User: The target is a C2 domain-containing protein from Mesangiospermae.

Target sequence: MGSGILEVLLVDACCLKDTDCFGIFSCGIFACCCGKDTKFIGKMDPYVLIHFGNEERKSKVARWQGGNPVWNEKFTFEAEYPGEKNDLYKLTFKIMDEDTLTGGDFVGESVIYVKDVISLGVEEGTIELPTAKYSVVLQDKRYYGDIRVGVKFIRKVEGVKEKDTAACKESHSASE

Starting minibinder: GPEEEVREIYEKRREILLEKMKEGKMDEDAFDELRESFRKDAKKLSERKGDRMIQLMAPIFINFLYHIYEDYKEALAQ

This is the structural model for those sequences.
């Protein structure tokens, strides 16, 4: 049984569905639905809630960046191994739009299963995947947009052995 | 580059996964077998090309296989 550090680099997102546009209201050819509409709809202010195990982190708000926010933020979580079979290896990104009036609106979610990353990192000590784009899933289960994330796992070295102070002549005299 | 090479072996596995799901023949054991087959091919390719990036990209593509299979299981649960 051991532990390590899961580092998450939240880089940016592309083409997120703008919650300030009533595209879910109507998507006819004449209905206003969209990120191209720069005339009268404010841009959303995305932030991300990141969950791993029982831990949560919140990114900064990407004010006025709309569907293409940039965060470039790093987060760390403790990971234990071997863990239970389920869920403790699930890294969840919940993308929210901060709104002064309502607090925050759900934009979409991305999930990364990091089991293979952790397994590799345990064997090698440290593993860093290249940054990659991961799909975003809307509340209605459609895929729309992506986020770019980097994942790194660092195995903790078991404590450096100090002198044995279990206080035995044996350790004092026998070891040579 | 290394992404394109990993994607080629990934696409073969993705096609097999989709076919077996369409036929109703995908279960946990079959999925684990498919995943391991991909991981082994990526490792062999990485060693043959002397390019470790191929091996480092494999977990990213395995995550895509997980999502396809998890979506399928949700659909079966109705």
């Amino acid at each position: 049984m051991g532990s390590g550090i899961l580092e998450v680099l939240l880089v940016d997102a592309c083409c997120l569905k703008d919650t300030d546009c009533f595209g879910i209201f109507s998507c006819g050819i004449f209905a206003c639905c969209c990120g191209k509409d720069t005339k009268f709809i404010g841009k959303m202010d995305p932030y991300v809630l990141i969950h791993f195990g029982n831990e949560e982190r919140k990114s900064k708000v990407a004010r006025w960046q709309g569907g293409n926010p940039v965060w470039n933020e790093k987060f760390t979580f403790e990971a234990e191994y071997p863990g239970e079979k389920n869920d403790l290896y699930k890294l969840t990104f919940k993308i929210m739009d901060e709104d002064t009036l309502t607090g925050g609106d759900f934009v979409g979610e991305s999930v990364i299963y990091v089991k293979d990353v952790i397994s590799l990192g345990v064997e090698e000590g440290t593993i860093e995947l290249p940054t990659a784009k991961y799909s975003v899933v809307l509340q209605d289960k459609r895929y729309y947009g992506d986020i770019r994330v980097g994942v790194k796992f660092i195995r903790k070295v078991e404590g450096v052995k100090e002198k044995d102070t279990a206080a035995c002549k044996e350790s004092h005299s026998a070891s040579e | 580059g290394p992404e394109e090479e990993v994607r080629e072996i990934y696409e073969k596995r993705r096609e097999i996964l989709l076919e077996k799901m369409k036929e109703g023949k995908m279960d946990e054991d079959a999925f684990d077998e498919l995943r391991e087959s991909f991981r082994k091919d990526a490792k062999k390719l990485s060693e043959r090309k002397g390019d470790r990036m191929i091996q480092l990209m494999a977990p990213i593509f395995i995550n895509f296989l997980y999502h396809i299979y998890e979506d399928y299981k949700e659909a079966l649960a109705q």

Expert: All structures and binding outcomes here are computer predictions, not measurements.

User: Would Arg35→Val/Leu56→His be a step backward for this binder?

Expert: Yes, predicted binding worsens sharply. In the starting binder, Arg35 on helix 2 forms a salt bridge with the target's Asp116, and Leu56 on helix 3 rests against the target's Ile127. The variant cannot be placed reliably. Losing the charge or putting a polar ring at a hydrophobic contact could be responsible. The start remains the running best.

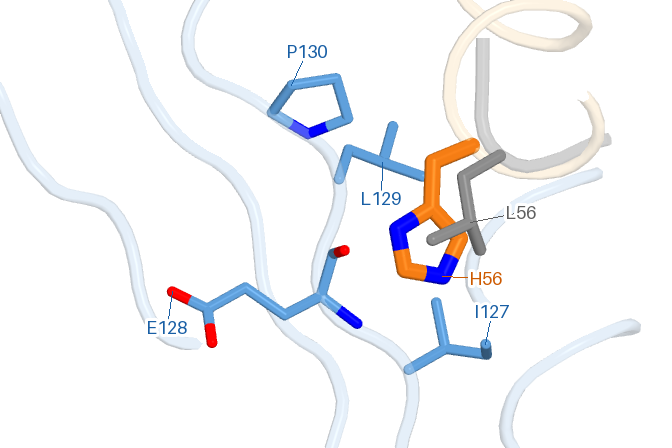
Leu56→His overlaid on the earlier pose, with the old side chain gray, the new one orange, and target Ile127, Glu128, Leu129 and Pro130 blue. Here and below, any dashes link polar atoms that lie close in one sampled model; only those that persist from model to model count as bonds in the text.

User: So if I introduce Met53→Ile/Asn63→Met, does binding go down?

Expert: Yes, it drops steeply in the prediction. On helix 3, Met53 touches target Pro130, while Asn63 sits against target Ile112 and hydrogen-bonds to the backbone of target Tyr113. Methionine is a poor replacement for that polar amide, but with two substitutions and no dependable pose, neither can be singled out.

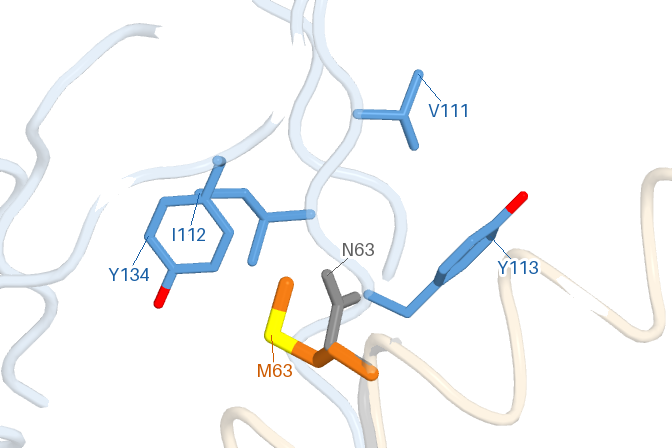
Asn63→Met overlaid on the earlier pose, beside target Val111, Ile112, Tyr113 and Tyr134.

User: If we make Arg35→Lys, do we lose affinity?

Expert: Yes, predicted affinity falls a long way, and no clear binding arrangement emerges. Lysine keeps the positive charge, so the salt bridge to target Asp116 may depend on arginine's longer reach and its broad, hydrogen-bonding guanidinium group.

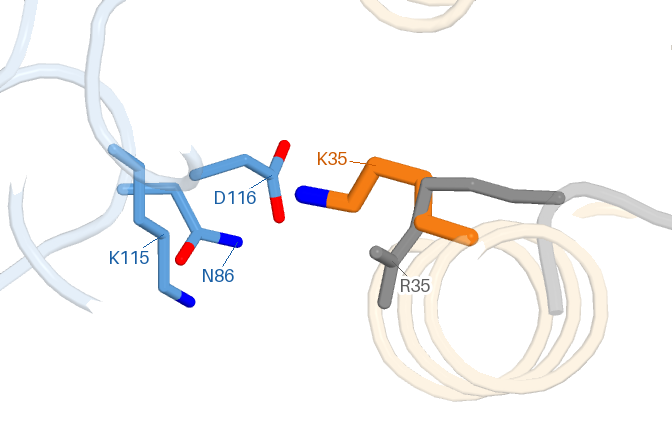
Arg35→Lys with target Asn86, Lys115 and Asp116.

User: Would Leu56→Val set the binder back?

Expert: No, the prediction is more like standing still. Valine keeps leucine's contact with target Ile127 and adds target Leu129, while binder Pro59 picks up target Val117. A smaller aliphatic side chain seems acceptable on this hydrophobic patch, but the start stays the running best.

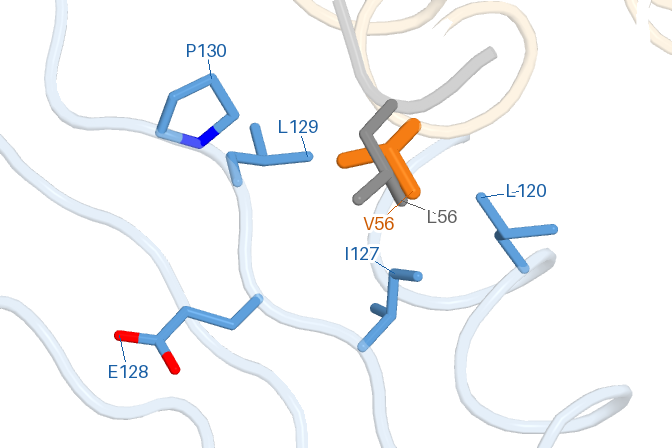
Leu56→Val with target Leu120, Ile127, Leu129 and Pro130.

User: If I introduce Leu56→Phe/Asn63→His, does binding go down?

Expert: Yes, modelled binding drops heavily, and the binder shifts. Phe56 meets target Pro130 instead of Ile127. His63 trades asparagine's contacts for hydrogen bonds to target Asp116 and Tyr134 and packing against Leu129. Binder Tyr66 and His67 find new contacts, but the salt bridges from Arg35 to target Asp116 and from Arg52 to target Glu124 disappear, as does Met53's contact with Pro130. The bulkier rings may not fit the original arrangement.

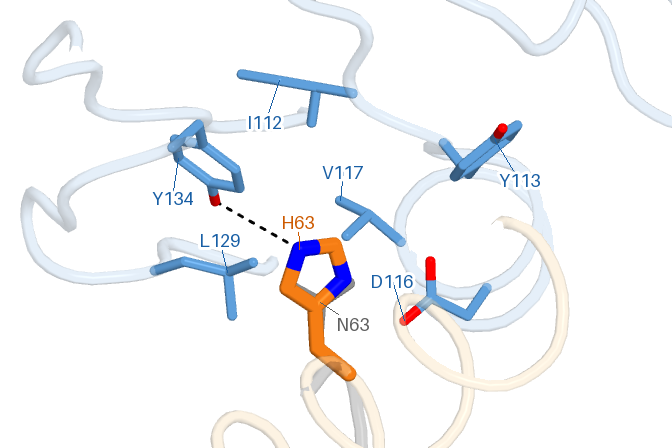
Asn63→His with the old binder overlaid on the new pose, near target Tyr113, Asp116, Leu129 and Tyr134.

User: If we make Tyr66→Leu, do we lose affinity?

Expert: No, we gain predicted affinity, and this becomes the running best. Tyr66, on helix 3, lies against target Tyr113; leucine keeps that contact and also reaches Leu88 in a target loop. Binder Phe64 now meets target Tyr134, while Glu74 loses its salt bridge to target Lys141. The added hydrophobic packing may outweigh that loss.

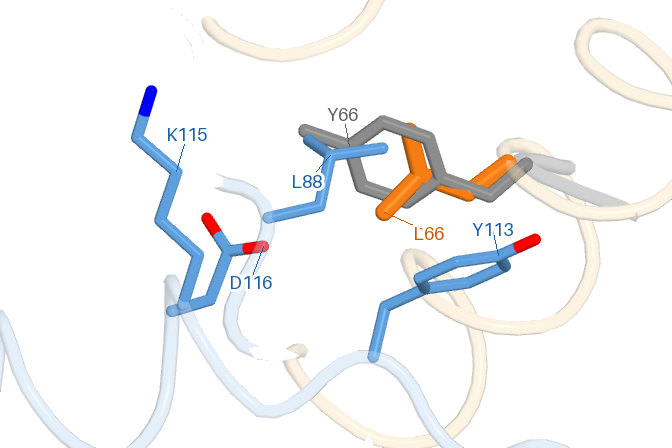
Tyr66→Leu with target Leu88, Tyr113, Lys115 and Asp116.

User: Would adding Asn63→Ser be a step backward?

Expert: Yes, computed binding worsens greatly, leaving no trustworthy pose. Serine is shorter than asparagine and, in this Leu66 design, may fail to hold the target strand at Ile112 and Tyr113. The running best keeps Asn63.

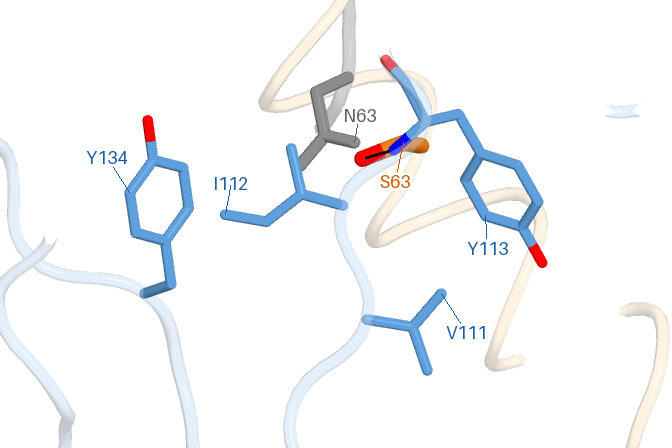
Asn63→Ser with target Val111, Ile112, Tyr113 and Tyr134.

User: So if I introduce Asn63→Ser/Leu66→Tyr, does binding go down?

Expert: No, it goes up in the prediction, giving a new running best. Ser63 keeps the hydrogen bond to target Tyr113's backbone and leans on Tyr113 rather than Ile112. The restored Tyr66 touches target Leu88 and Tyr113, as leucine does. Binder Pro59 gains target Val117, while Arg39 loses a salt bridge to target Asp116 and His67 lets go of target Val111.

This variant differs from the previous step's only at position 66, so serine's benefit depends on its neighbor. Perhaps the larger tyrosine steadies the helix for serine's short reach, though the contacts don't settle it.

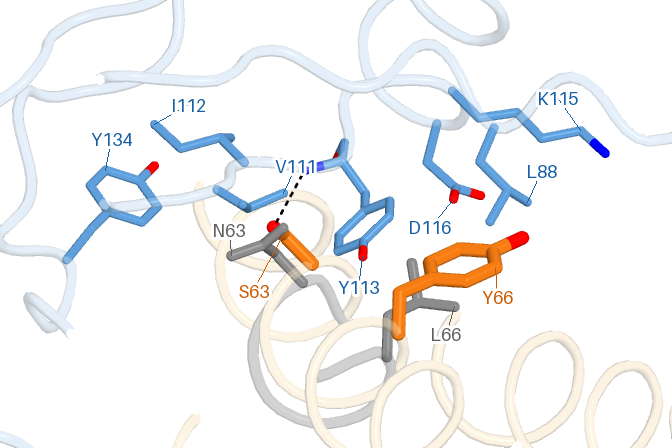
Asn63→Ser/Leu66→Tyr with target Leu88, Val111, Ile112 and Tyr113.

User: If we make Ile60→Val, do we lose affinity?

Expert: Yes, expected affinity falls sharply. Ile60, on helix 3, nestles among target Leu129, Pro130, Ala132 and Tyr134. Valine, one carbon smaller, no longer reaches Pro130, and binder Ser63 loses its packing against target Tyr113. This hydrophobic site apparently needs to be fully filled.

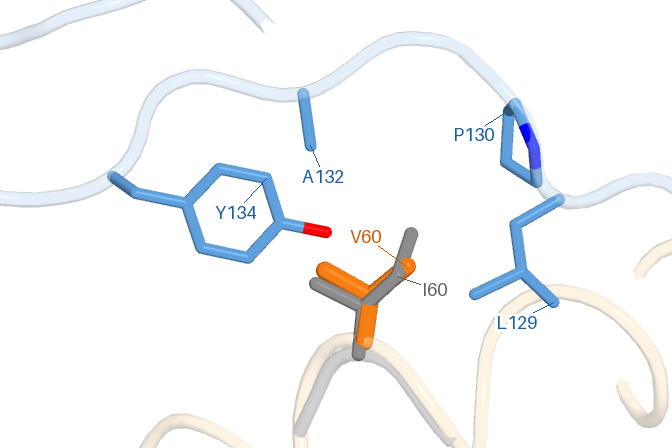
Ile60→Val with target Leu129, Pro130, Ala132 and Tyr134.

User: Would Phe64→Val be a step backward?

Expert: Yes, predicted binding worsens. Phe64 lies against target Tyr134, whereas valine makes no lasting contact with the target, probably because it is too short. Binder Pro59 gains target Leu120, but Met57 parts from target Pro130. Phe64 stays.

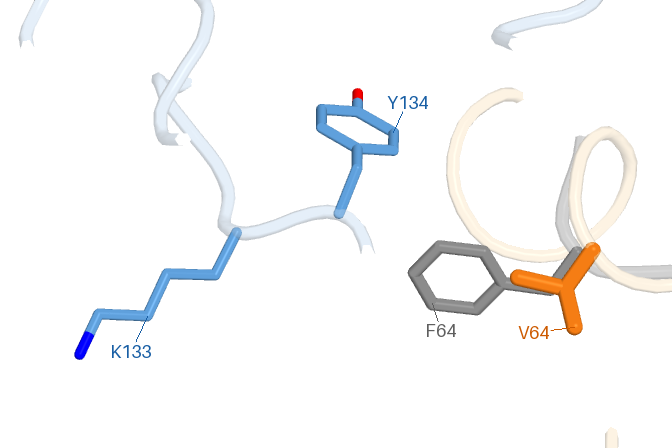
Phe64→Val with target Lys133 and Tyr134.

User: If I introduce Ser63→His, does binding go down?

Expert: Yes, modelled binding drops steeply, with no convincing placement of the binder. Serine sits close enough to hydrogen-bond to target Tyr113's backbone, and an imidazole ring is probably too bulky there. That would also fit the shifted pose of the earlier His63 variant.

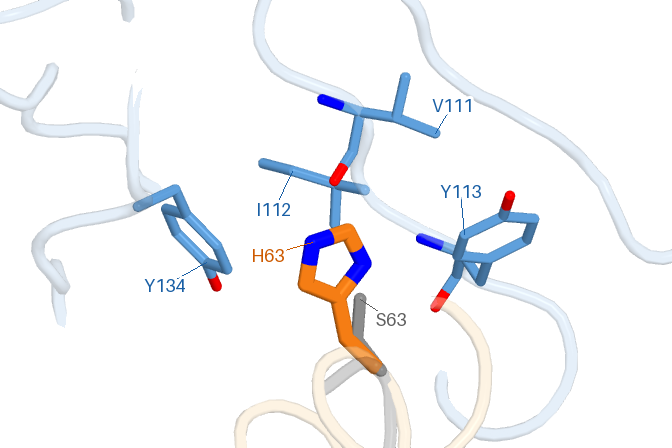
Ser63→His overlaid on the earlier pose, beside target Val111, Ile112, Tyr113 and Tyr134.

User: If we make Leu56→Phe by itself, do we lose affinity?

Expert: Yes, computed affinity falls a great deal. Phenylalanine keeps leucine's contact with target Ile127 and adds target Leu120, so the contacts alone don't explain the loss. A large, rigid ring may fit this spot less comfortably than leucine or valine.

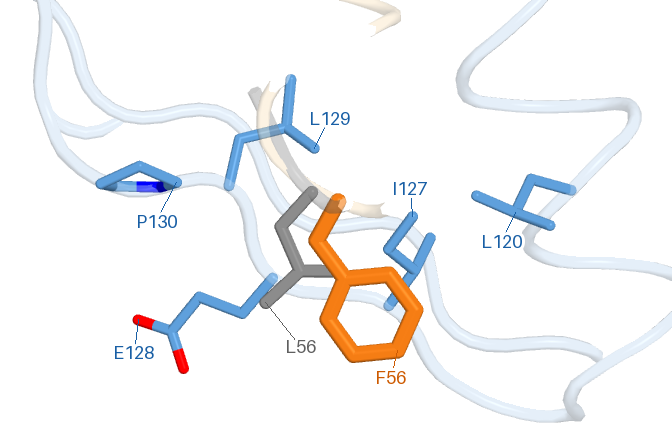
Leu56→Phe with target Leu120, Ile127, Leu129 and Pro130.

User: Would Arg52→Tyr set the binder back?

Expert: Yes, binding is predicted to worsen. Arg52, on helix 3, pairs with Glu124 on a target helix. Tyrosine gives up that salt bridge and rests on target Ile127 instead, which seems too little to replace the charge pairing.

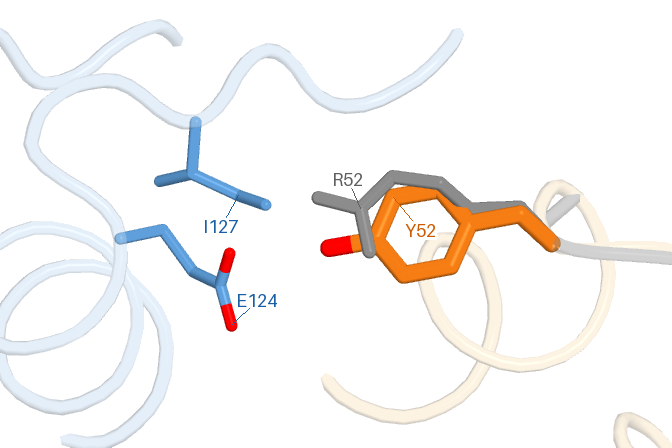
Arg52→Tyr with target Glu124 and Ile127.

User: So if I introduce Ser63→Ala, does binding go down?

Expert: Yes, predicted binding drops heavily, and the pose becomes uncertain. Alanine lacks only serine's hydroxyl, which suggests that the hydrogen bond to target Tyr113's backbone matters and that being small is not enough.

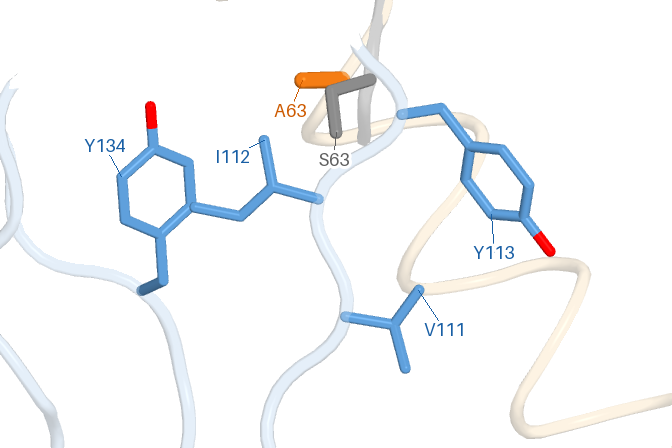
Ser63→Ala with target Val111, Ile112, Tyr113 and Tyr134.

User: If we make Leu56→Gly, do we lose affinity?

Expert: Yes, modelled affinity falls sharply, and no reliable complex emerges. Glycine removes the side chain that meets target Ile127, and its flexibility may also loosen helix 3. The running best is still the Ser63 and Tyr66 design.

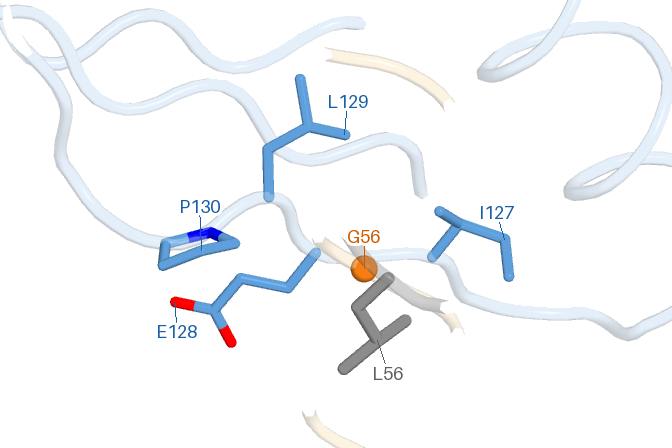
Leu56→Gly with target Ile127, Glu128, Leu129 and Pro130.

User: Would His67→Asn be a step backward?

Expert: No, it is a predicted step forward and becomes the running best. Before the substitution, His67 on helix 3 touches target Tyr143. Asparagine instead hydrogen-bonds to the backbone of target Val111 and sits against target Tyr113. Its compact amide seems well suited to this strand, restoring a backbone bond that histidine makes in the starting design.

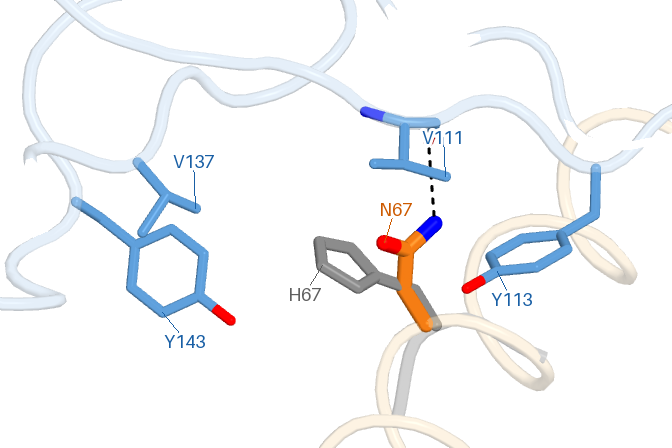
His67→Asn with target Val111, Tyr113, Val137 and Tyr143.

User: Which design comes out best overall?

Expert: The one carrying Asn63→Ser/His67→Asn, with position 66 back at tyrosine. It is predicted to bind far better than the start, and its interface is modelled with confidence.

Final sequence: GPEEEVREIYEKRREILLEKMKEGKMDEDAFDELRESFRKDAKKLSERKGDRMIQLMAPIFISFLYNIYEDYKEALAQ

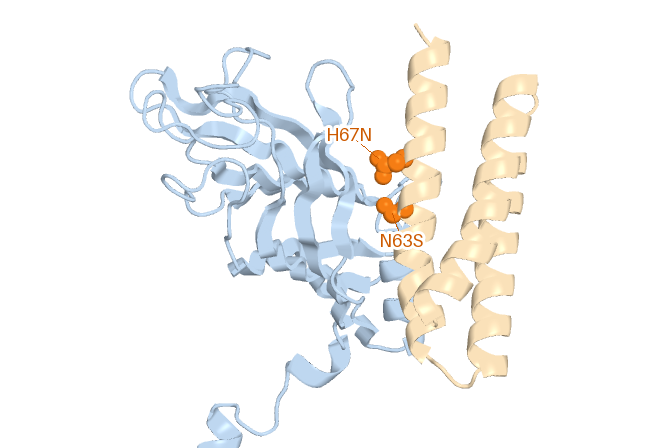
The final complex, with the target pale blue, the binder pale orange, and the side chains from Asn63→Ser/His67→Asn as orange spheres.

User: What does this target want from a binder?

Expert: The predictions favor a helix offering compact polar side chains to the target's backbone: Ser63 for target Tyr113 and Asn67 for target Val111. Serine is favored alongside Tyr66, which covers target Leu88 and Tyr113 together with binder Glu70.

They also favor closely fitted hydrophobic packing: isoleucine at 60 against target Leu129, Pro130, Ala132 and Tyr134, phenylalanine at 64 against Tyr134, and leucine or valine at 56 against Ile127. Arginines at binder positions 35 and 52 supply salt bridges to target Asp116 and Glu124.

In the binder, they disfavor lysine at 35, tyrosine at 52, phenylalanine or glycine at 56, shortening 60 or 64 to valine, histidine or alanine at 63, and pairing Ser63 with Leu66.